A minibinder against a Cucurbitaceae S-protein homolog

The binder covers a face of the S-protein homolog where exposed strands, mixing hydrophobic and charged side chains, meet loops and short helices. It is a 91-residue chain with three helices. All structures are computed, and every verdict on binding comes from prediction rather than measurement.

Target: MVKAVNLAIKELNLGSYRQWPGSHWQVTIRNYLKGSANLTVHCKSKDDDLGEHVIEFRGRYEWKFKENFWQTTLFWCNFKSMYGHASGEVFWPEKSDWLAYRCDFSNCIWVARGDQGIYLAHVPQRTFELKYRWQK

Starting design: VLSLAQQLLQLLKELLEDQEDFQEILKEFQENYNFPAGGGNGGRTKERQRMYQQYEKKHPKAAKSKKSAKAAKKAAKKLAKALLKRLAAAQ

Structure prediction before any mutation:
Amino acid sequence: MVKAVNLAIKELNLGSYRQWPGSHWQVTIRNYLKGSANLTVHCKSKDDDLGEHVIEFRGRYEWKFKENFWQTTLFWCNFKSMYGHASGEVFWPEKSDWLAYRCDFSNCIWVARGDQGIYLAHVPQRTFELKYRWQK
Amino acid sequence: VLSLAQQLLQLLKELLEDQEDFQEILKEFQENYNFPAGGGNGGRTKERQRMYQQYEKKHPKAAKSKKSAKAAKKAAKKLAKALLKRLAAAQ
């Protein structure tokens, strides 16, 4: 049993394959706001401030990164529009793969749409799930 | 003042436009990640396909919800066709 687990851990270097060939991640922010309004977004992680960006209607802002096996990658964003402000995490550590599944294990697509807030695209279902509501 | 049929057509048009927006968003996703063209599993790499399948095996409610979303889209499309047919017959 222990030696079989250790062999599985050595093939976890093959699990490092999962991080290299198909484990690169992207976060994409899209603007589909009602009234063709602009979206201002400011995202950062522990180590990087990605800066403030104004996203025009049907525009996008995106960045790529590699998930570290032992470190927890976290990005959070502040959103602002004519409908108010919202904030929250757009990529976070998890054990359930709840986020990863919605992102189709590659690209987490967040969309400001309508007038209620920021939605996470559920790629397998081809639907949008409201995650962060506008606050005044 | 719009007739009931015109109001229903406008509602269906709005529902279909939401699906158009989703497809536009997904188009960029496919282009940016160079998924295998015409792949039976949405263009996923072999490793992502394995993780995707493992997740649905562990979470059968997620697979059921995906099936329900596909069924709802099919039902909406069928309703739109039926309404258009009735409007044509009324002419």
């Amino acid at each position: 049993m222990v030696k079989a687990v250790n062999l599985a851990i050595k093939e976890l270097n093959l699990g490092s394959y999962r991080q290299w060939p198909g484990s690169h991640w992207q976060v994409t922010i899209r603007n589909y706001l009602k009234g063709s309004a602009n979206l201002t977004v400011h995202c950062k992680s522990k180590d990087d401030d990605l800066g403030e960006h104004v996203i025009e209607f049907r525009g996008r802002y995106e960045w790529k990164f590699k998930e570290n096996f032992w470190q927890t990658t976290l990005f959070w964003c502040n959103f602002k529009s004519m409908y108010g402000h919202a904030s929250g995490e757009v990529f976070w550590p998890e054990k359930s793969d709840w986020l990863a599944y919605r992102c189709d294990f590659s690209n987490c697509i967040w969309v400001a749409r309508g007038d209620q807030g920021i939605y996470l695209a559920h790629v397998p279902q081809r639907t949008f799930e409201l995650k962060y509501r506008w606050q005044k | 003042v719009l007739s009931l049929a015109q109001q229903l057509l406008q509602l269906l048009k709005e529902l279909l436009e939401d699906q158009e927006d989703f497809q536009e968003i997904l188009k960029e996703f496919q282009e940016n990640y160079n998924f295998p063209a015409g792949g039976g599993n949405g263009g996923r790499t072999k490793e992502r396909q394995r993780m995707y399948q493992q997740y649905e095996k562990k979470h059968p409610k997620a697979a059921k919800s995906k099936k329900s979303a596909k069924a709802a889209k099919k039902a909406a499309k069928k309703l739109a066709k039926a309404l258009l047919k009735r409007l044509a017959a009324a002419q």

At the start, binder F22 and I25 on helix 1 rest on the strands around target F128, while helix 2 covers target Y101 and F105. Each step mutates the working design, the best so far, and is judged against it.

Step 1. With F22Y, N32D and A69Y, the binder is predicted to bind far less tightly. No reliable pose emerges. Binder F22 had packed against target A121, R126, T127 and F128, whereas loop residue N32 and helix 3 residue A69 only grazed the target. An added hydroxyl may fit poorly at position 22, but the three effects cannot be separated.

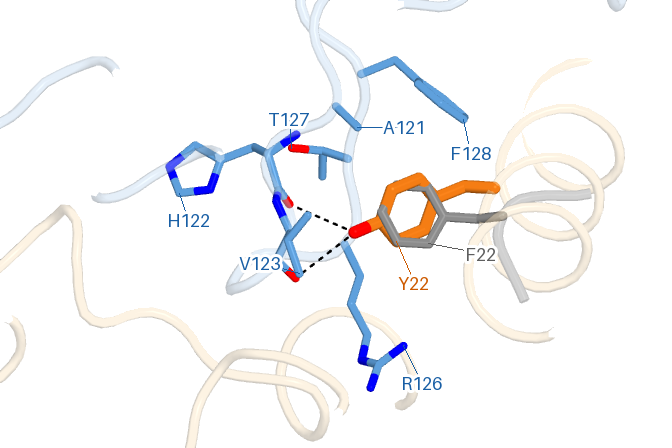
F22Y beside target A121, R126 and F128, with the old side chain gray, the new one orange and target residues blue. Here and below, any dashes link polar atoms that lie close in one sampled model; the discussion ignores those that don't recur across predictions.

Step 2. Relative to the working design, K66R is predicted to bind better. This helix 3 position keeps its charge and its packing on target P124, while binder A69 takes over the contact with target Q125. The contacts do not clearly explain the gain. K66R is carried forward.

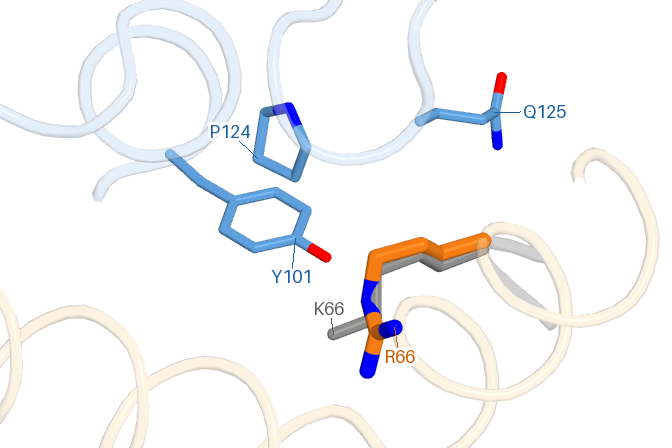
K66R with target Y101, P124 and Q125.

Step 3. Checked in silico, R48N looks like a wash. On helix 2, asparagine loses arginine's hydrogen bond to the target H24 backbone and its packing on S106, but still packs on F105 and bonds to its backbone. That seems sufficient, though R48 stays.

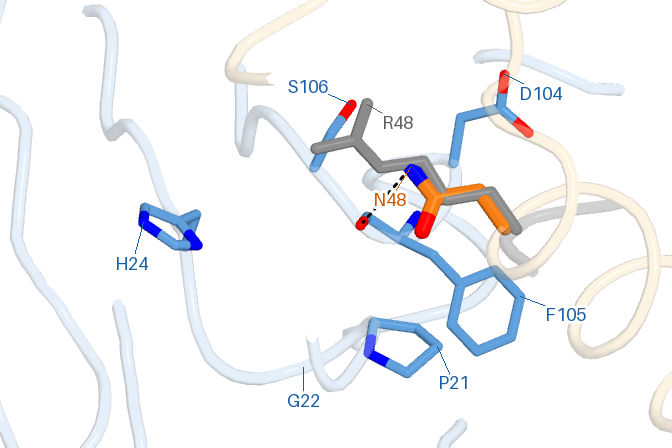
R48N with target H24, F105 and S106.

Step 4. With E20L, Q23N and K73V, the modelled binder holds the target more tightly. The pose shifts, bringing helix 1 against the target's N-terminal helix. Binder L20 packs on target A8, E11 and L12, where glutamate had no lasting contact. On helix 3, V73 trades lysine's hydrogen bonds to the target Q125 and R126 backbone for packing on L12 and L14. Binder N23 keeps a hydrogen bond to target R126 and adds others to N13 and Y17. Covering more hydrophobic surface plausibly helps, and all three mutations are kept.

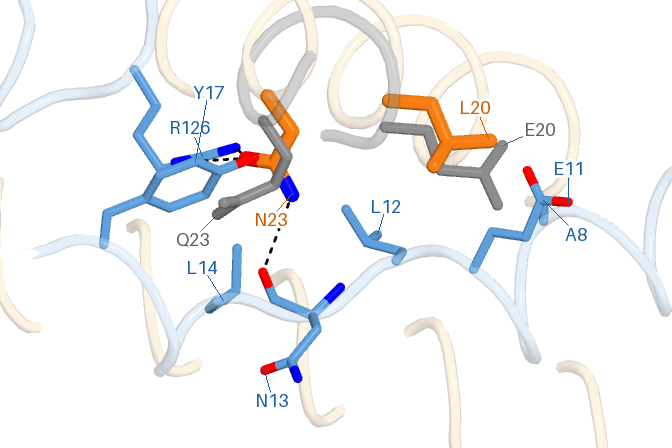
Q23N and E20L near target A8, L12 and N13, with the old binder laid onto the new pose.

Step 5. Against the working design, the combination of L26V, F29I and A62F is expected to bind worse. On helix 1, position 26 moves from target Y17 and V123 to I109 and F128. Loop position 29 leaves target W20, Q26 and N107 for R30 and R60, while position 62 stays on Y101. The blame cannot be assigned, and none is kept.

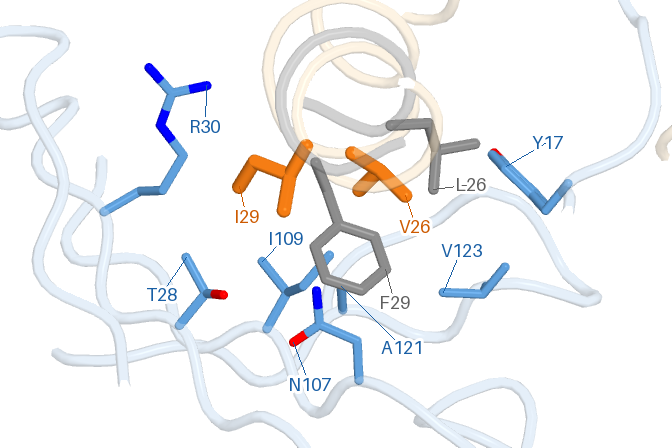
F29I and L26V with target Y17, R30, N107 and V123.

Step 6. In silico, P36E makes no real difference. Neither side chain at this loop position holds a contact with the target, which probably explains the tolerance. P36 stays.

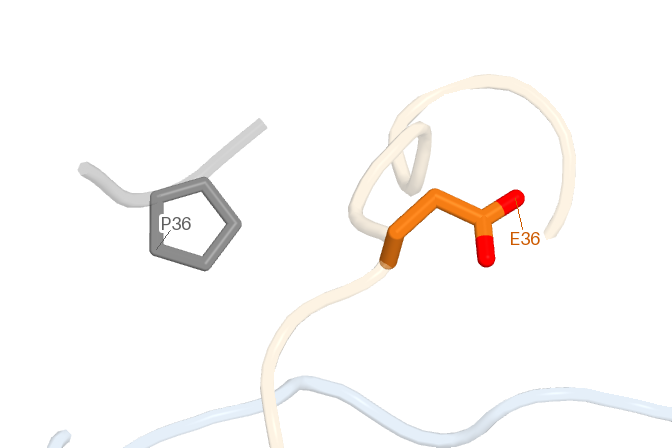
P36E, with the old binder laid onto the new pose and no target residue close enough to draw.

Step 7. With L84D, predicted binding is far weaker. Leucine on helix 3 packed on target V2 and V5, and aspartate engages neither. The pose shifts, and binder L9, Q10 and K13 also lose the target's N-terminus. A charge seems ill suited to this hydrophobic patch, so L84 stays.

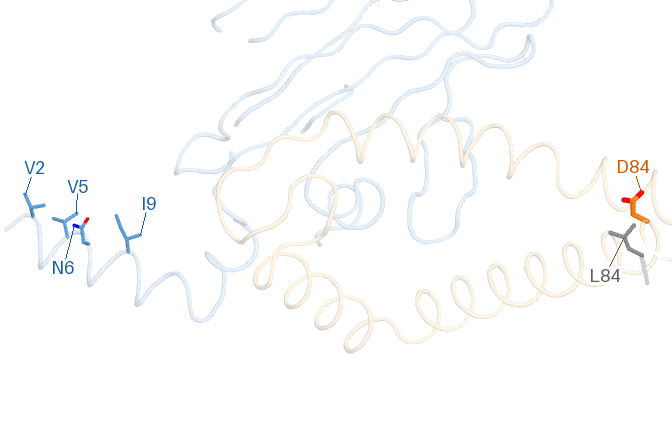
L84D with target V2, V5 and I9.

Step 8. Compared with the working design, N23Q is predicted to bind about the same. Glutamine keeps the hydrogen bond to the target N13 backbone, loses those to Y17 and R126, and gains contacts with E11 and L12. Since this reverses one mutation of step 4, that gain probably came from E20L, K73V or both. N23 stays.

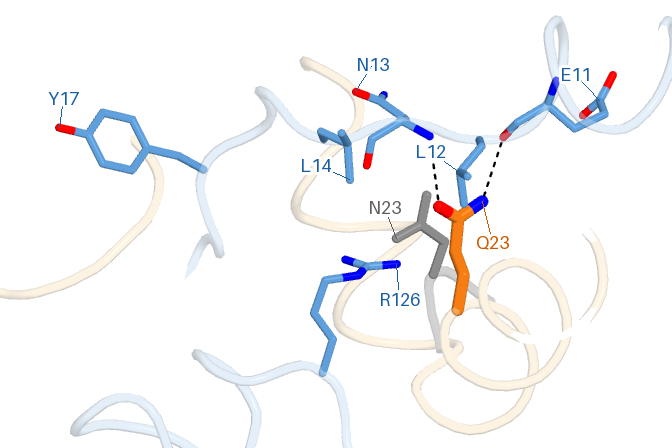
N23Q with target E11, L12, N13 and R126.

Step 9. Checked computationally, Q19I with F29M and Y55N looks like a large downgrade. The complex has no dependable pose. Binder Q19 had hydrogen-bonded to target R126, F29 had packed on W20, Q26 and N107, and Y55 had covered D97 and Y101. Helix 1, the loop and helix 2 all change at once, so no single cause stands out. All three are dropped.

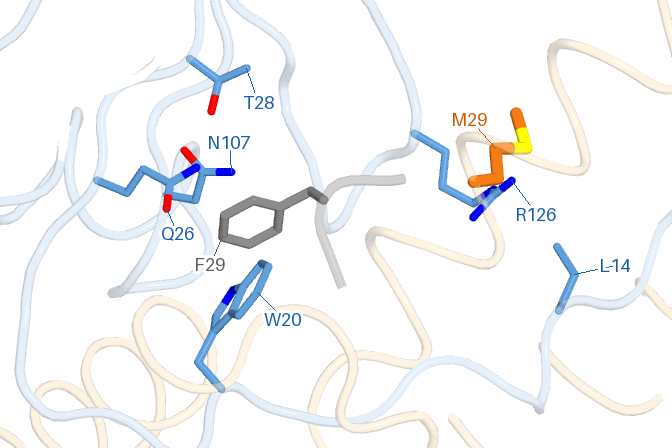
F29M near target W20, Q26 and N107, with the variant laid onto the earlier design's pose.

Step 10. With N32H, the binder is predicted to bind just as tightly. Histidine gives up the loop's hydrogen bond to target R60 and finds no replacement, suggesting that bond contributes little. N32 stays.

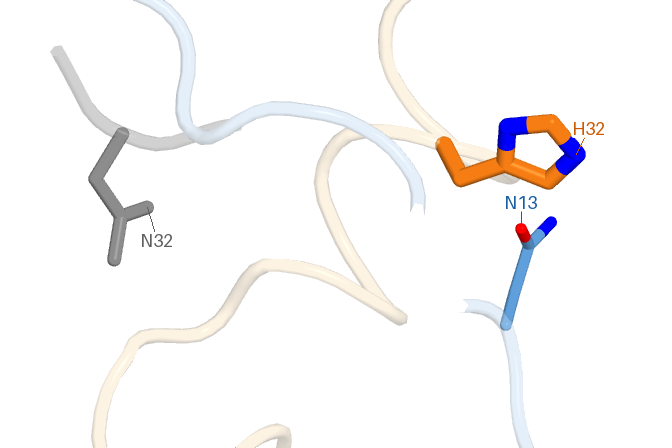
N32H near target N13, with the old binder laid onto the new pose.

Step 11. Relative to the working design, the set N23W, M51W and A80T is predicted to bind worse. Binder W51 keeps target F105 and adds Y17, but W23 loses asparagine's hydrogen bonds and T80 loses alanine's packing on target I9. The pose shifts and helix 1 sheds contacts with the target's N-terminus, which may account for the decline. None is kept.

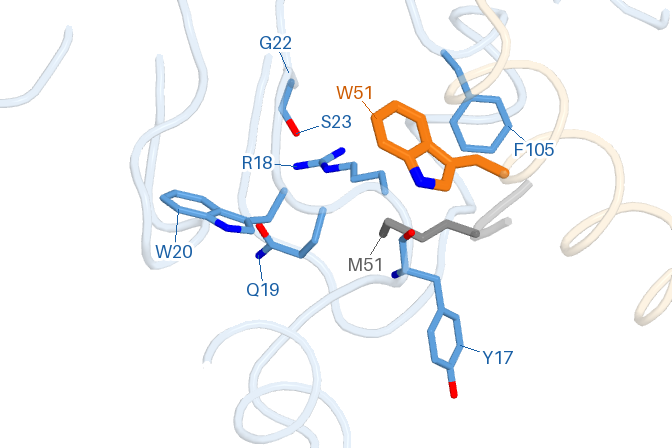
M51W with target Y17, W20 and F105.

Step 12. In silico, N23S with N32Y and R66I looks like a large downgrade. Binder S23 only brushes target R126, and Y32 swaps the bond to target R60 for a glancing contact with K64. Binder I66 adds packing on target Y101 and Q125, yet the pose shifts and contacts with target M1, A4 and V5 disappear. No one mutation can be singled out, and all are discarded.

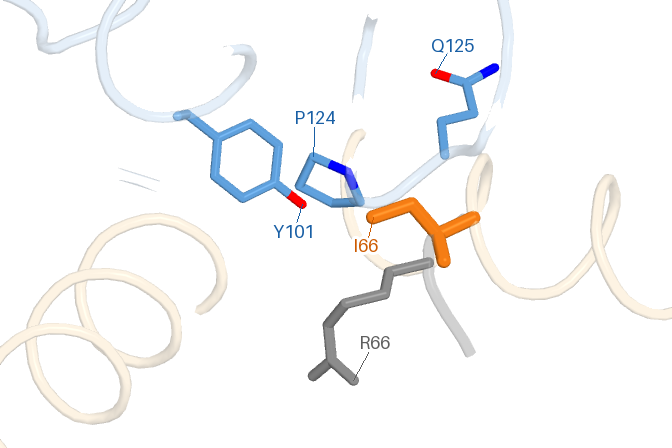
R66I with target Y101, P124 and Q125.

Step 13. With F29R, the binder is predicted to bind more tightly. Where phenylalanine packed on target W20, Q26 and N107, arginine lies against R60 and E62 and forms a salt bridge with E62. Binder E24 and I25 also gain hydrogen bonds from their backbones to target R30. These polar contacts seem to outweigh the like charge of R60. F29R is carried forward.

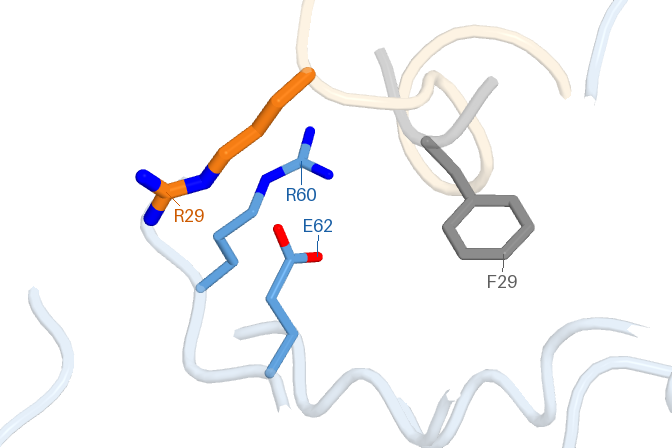
F29R with target R60 and E62, the old binder laid onto the new pose.

Step 14. Against the working design, E28G is expected to bind worse. Despite sitting near the like charge of target E62, this loop glutamate packed on target R18 and W20 and hydrogen-bonded to N107. Glycine only skims target R30 and R60, and may also loosen the loop. E28 stays.

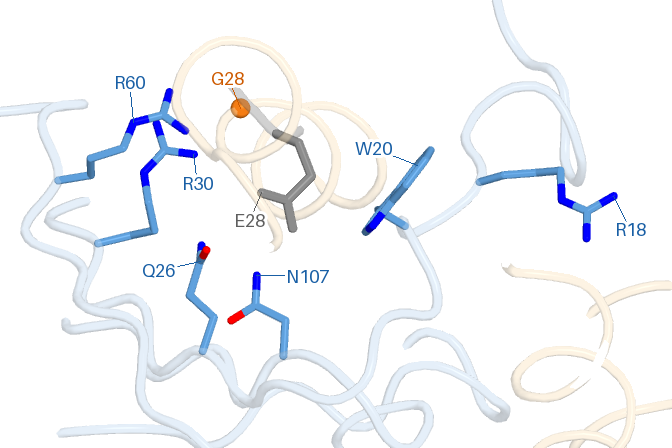
E28G with target R18, W20 and N107.

Step 15. Checked in silico, E24F looks like a downgrade. This helix 1 position keeps the hydrogen bond from its backbone to target R30, and the ring adds no packing. Neighboring binder N23 loses its bond to target N13, but the local contacts leave the result largely unexplained. E24 stays.

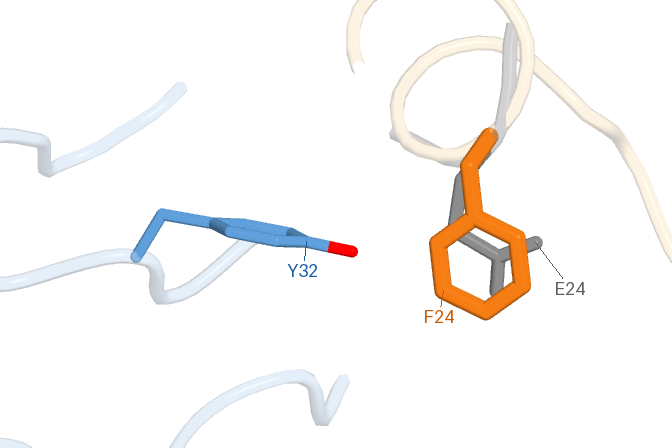
E24F beside target Y32.

Step 16. With L26F, the modelled binder holds the target far less tightly. Leucine packed on target I109, V123 and F128. The ring loses I109 and adds A121, R126 and T127, but the pose shifts and binder L9 and Q10 lose the target's N-terminus. The extra bulk may push helix 1 out of position, so L26 stays.

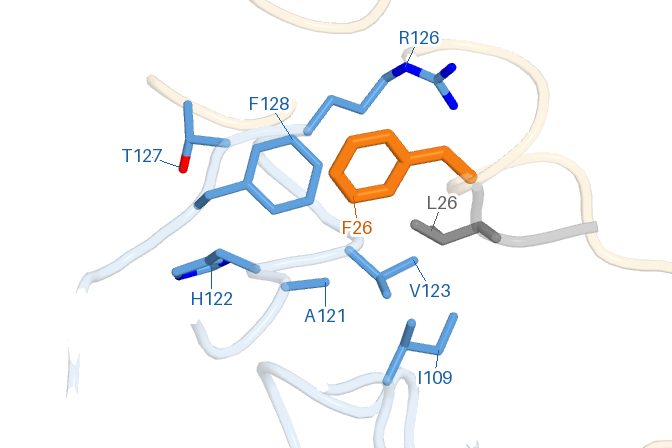
L26F with target I109, V123 and F128.

The best design overall is that of step 13, carrying E20L, Q23N, F29R, K66R and K73V. It is predicted to bind far better than the start, with a confidently modelled interface.

Final design: VLSLAQQLLQLLKELLEDQLDFNEILKERQENYNFPAGGGNGGRTKERQRMYQQYEKKHPKAAKSRKSAKAAVKAAKKLAKALLKRLAAAQ

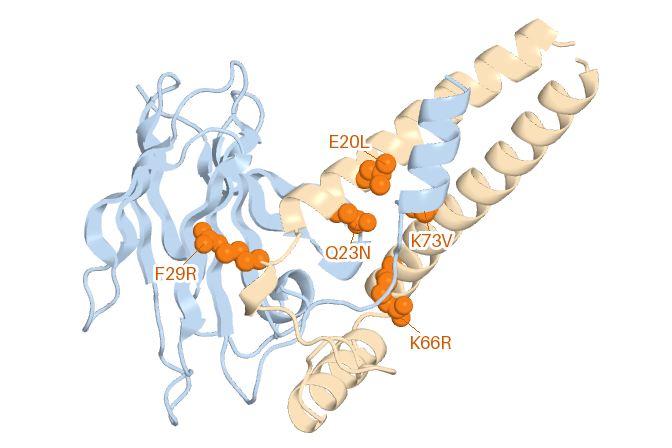
The final complex, with the target pale blue, the binder pale orange and side chains that differ from the start as orange spheres.

The predictions favor a binder that covers the target's N-terminal segment along with its strands. Aliphatic side chains at binder positions 20, 73 and 84 suit target V2, V5, A8, L12 and L14, and contacts with the N-terminus are lost in several poor variants. Binder F22, I25 and L26 pack around target F128, with leucine preferred to phenylalanine at 26. Binder M51, Y52 and Y55 cover target Y101 and F105 in the final model, though none is tested alone.

At the polar edge, the predictions favor arginine at binder position 29, facing target E62, and glutamate at 28, reaching target R18, W20 and N107. Arginine also beats lysine at binder position 66, beside target P124. Either amide serves at binder position 23, and positions 32, 36 and 48 each tolerate the single mutation tried. The changes to avoid are an acidic residue at 84, phenylalanine at 24 or 26, and glycine at 28.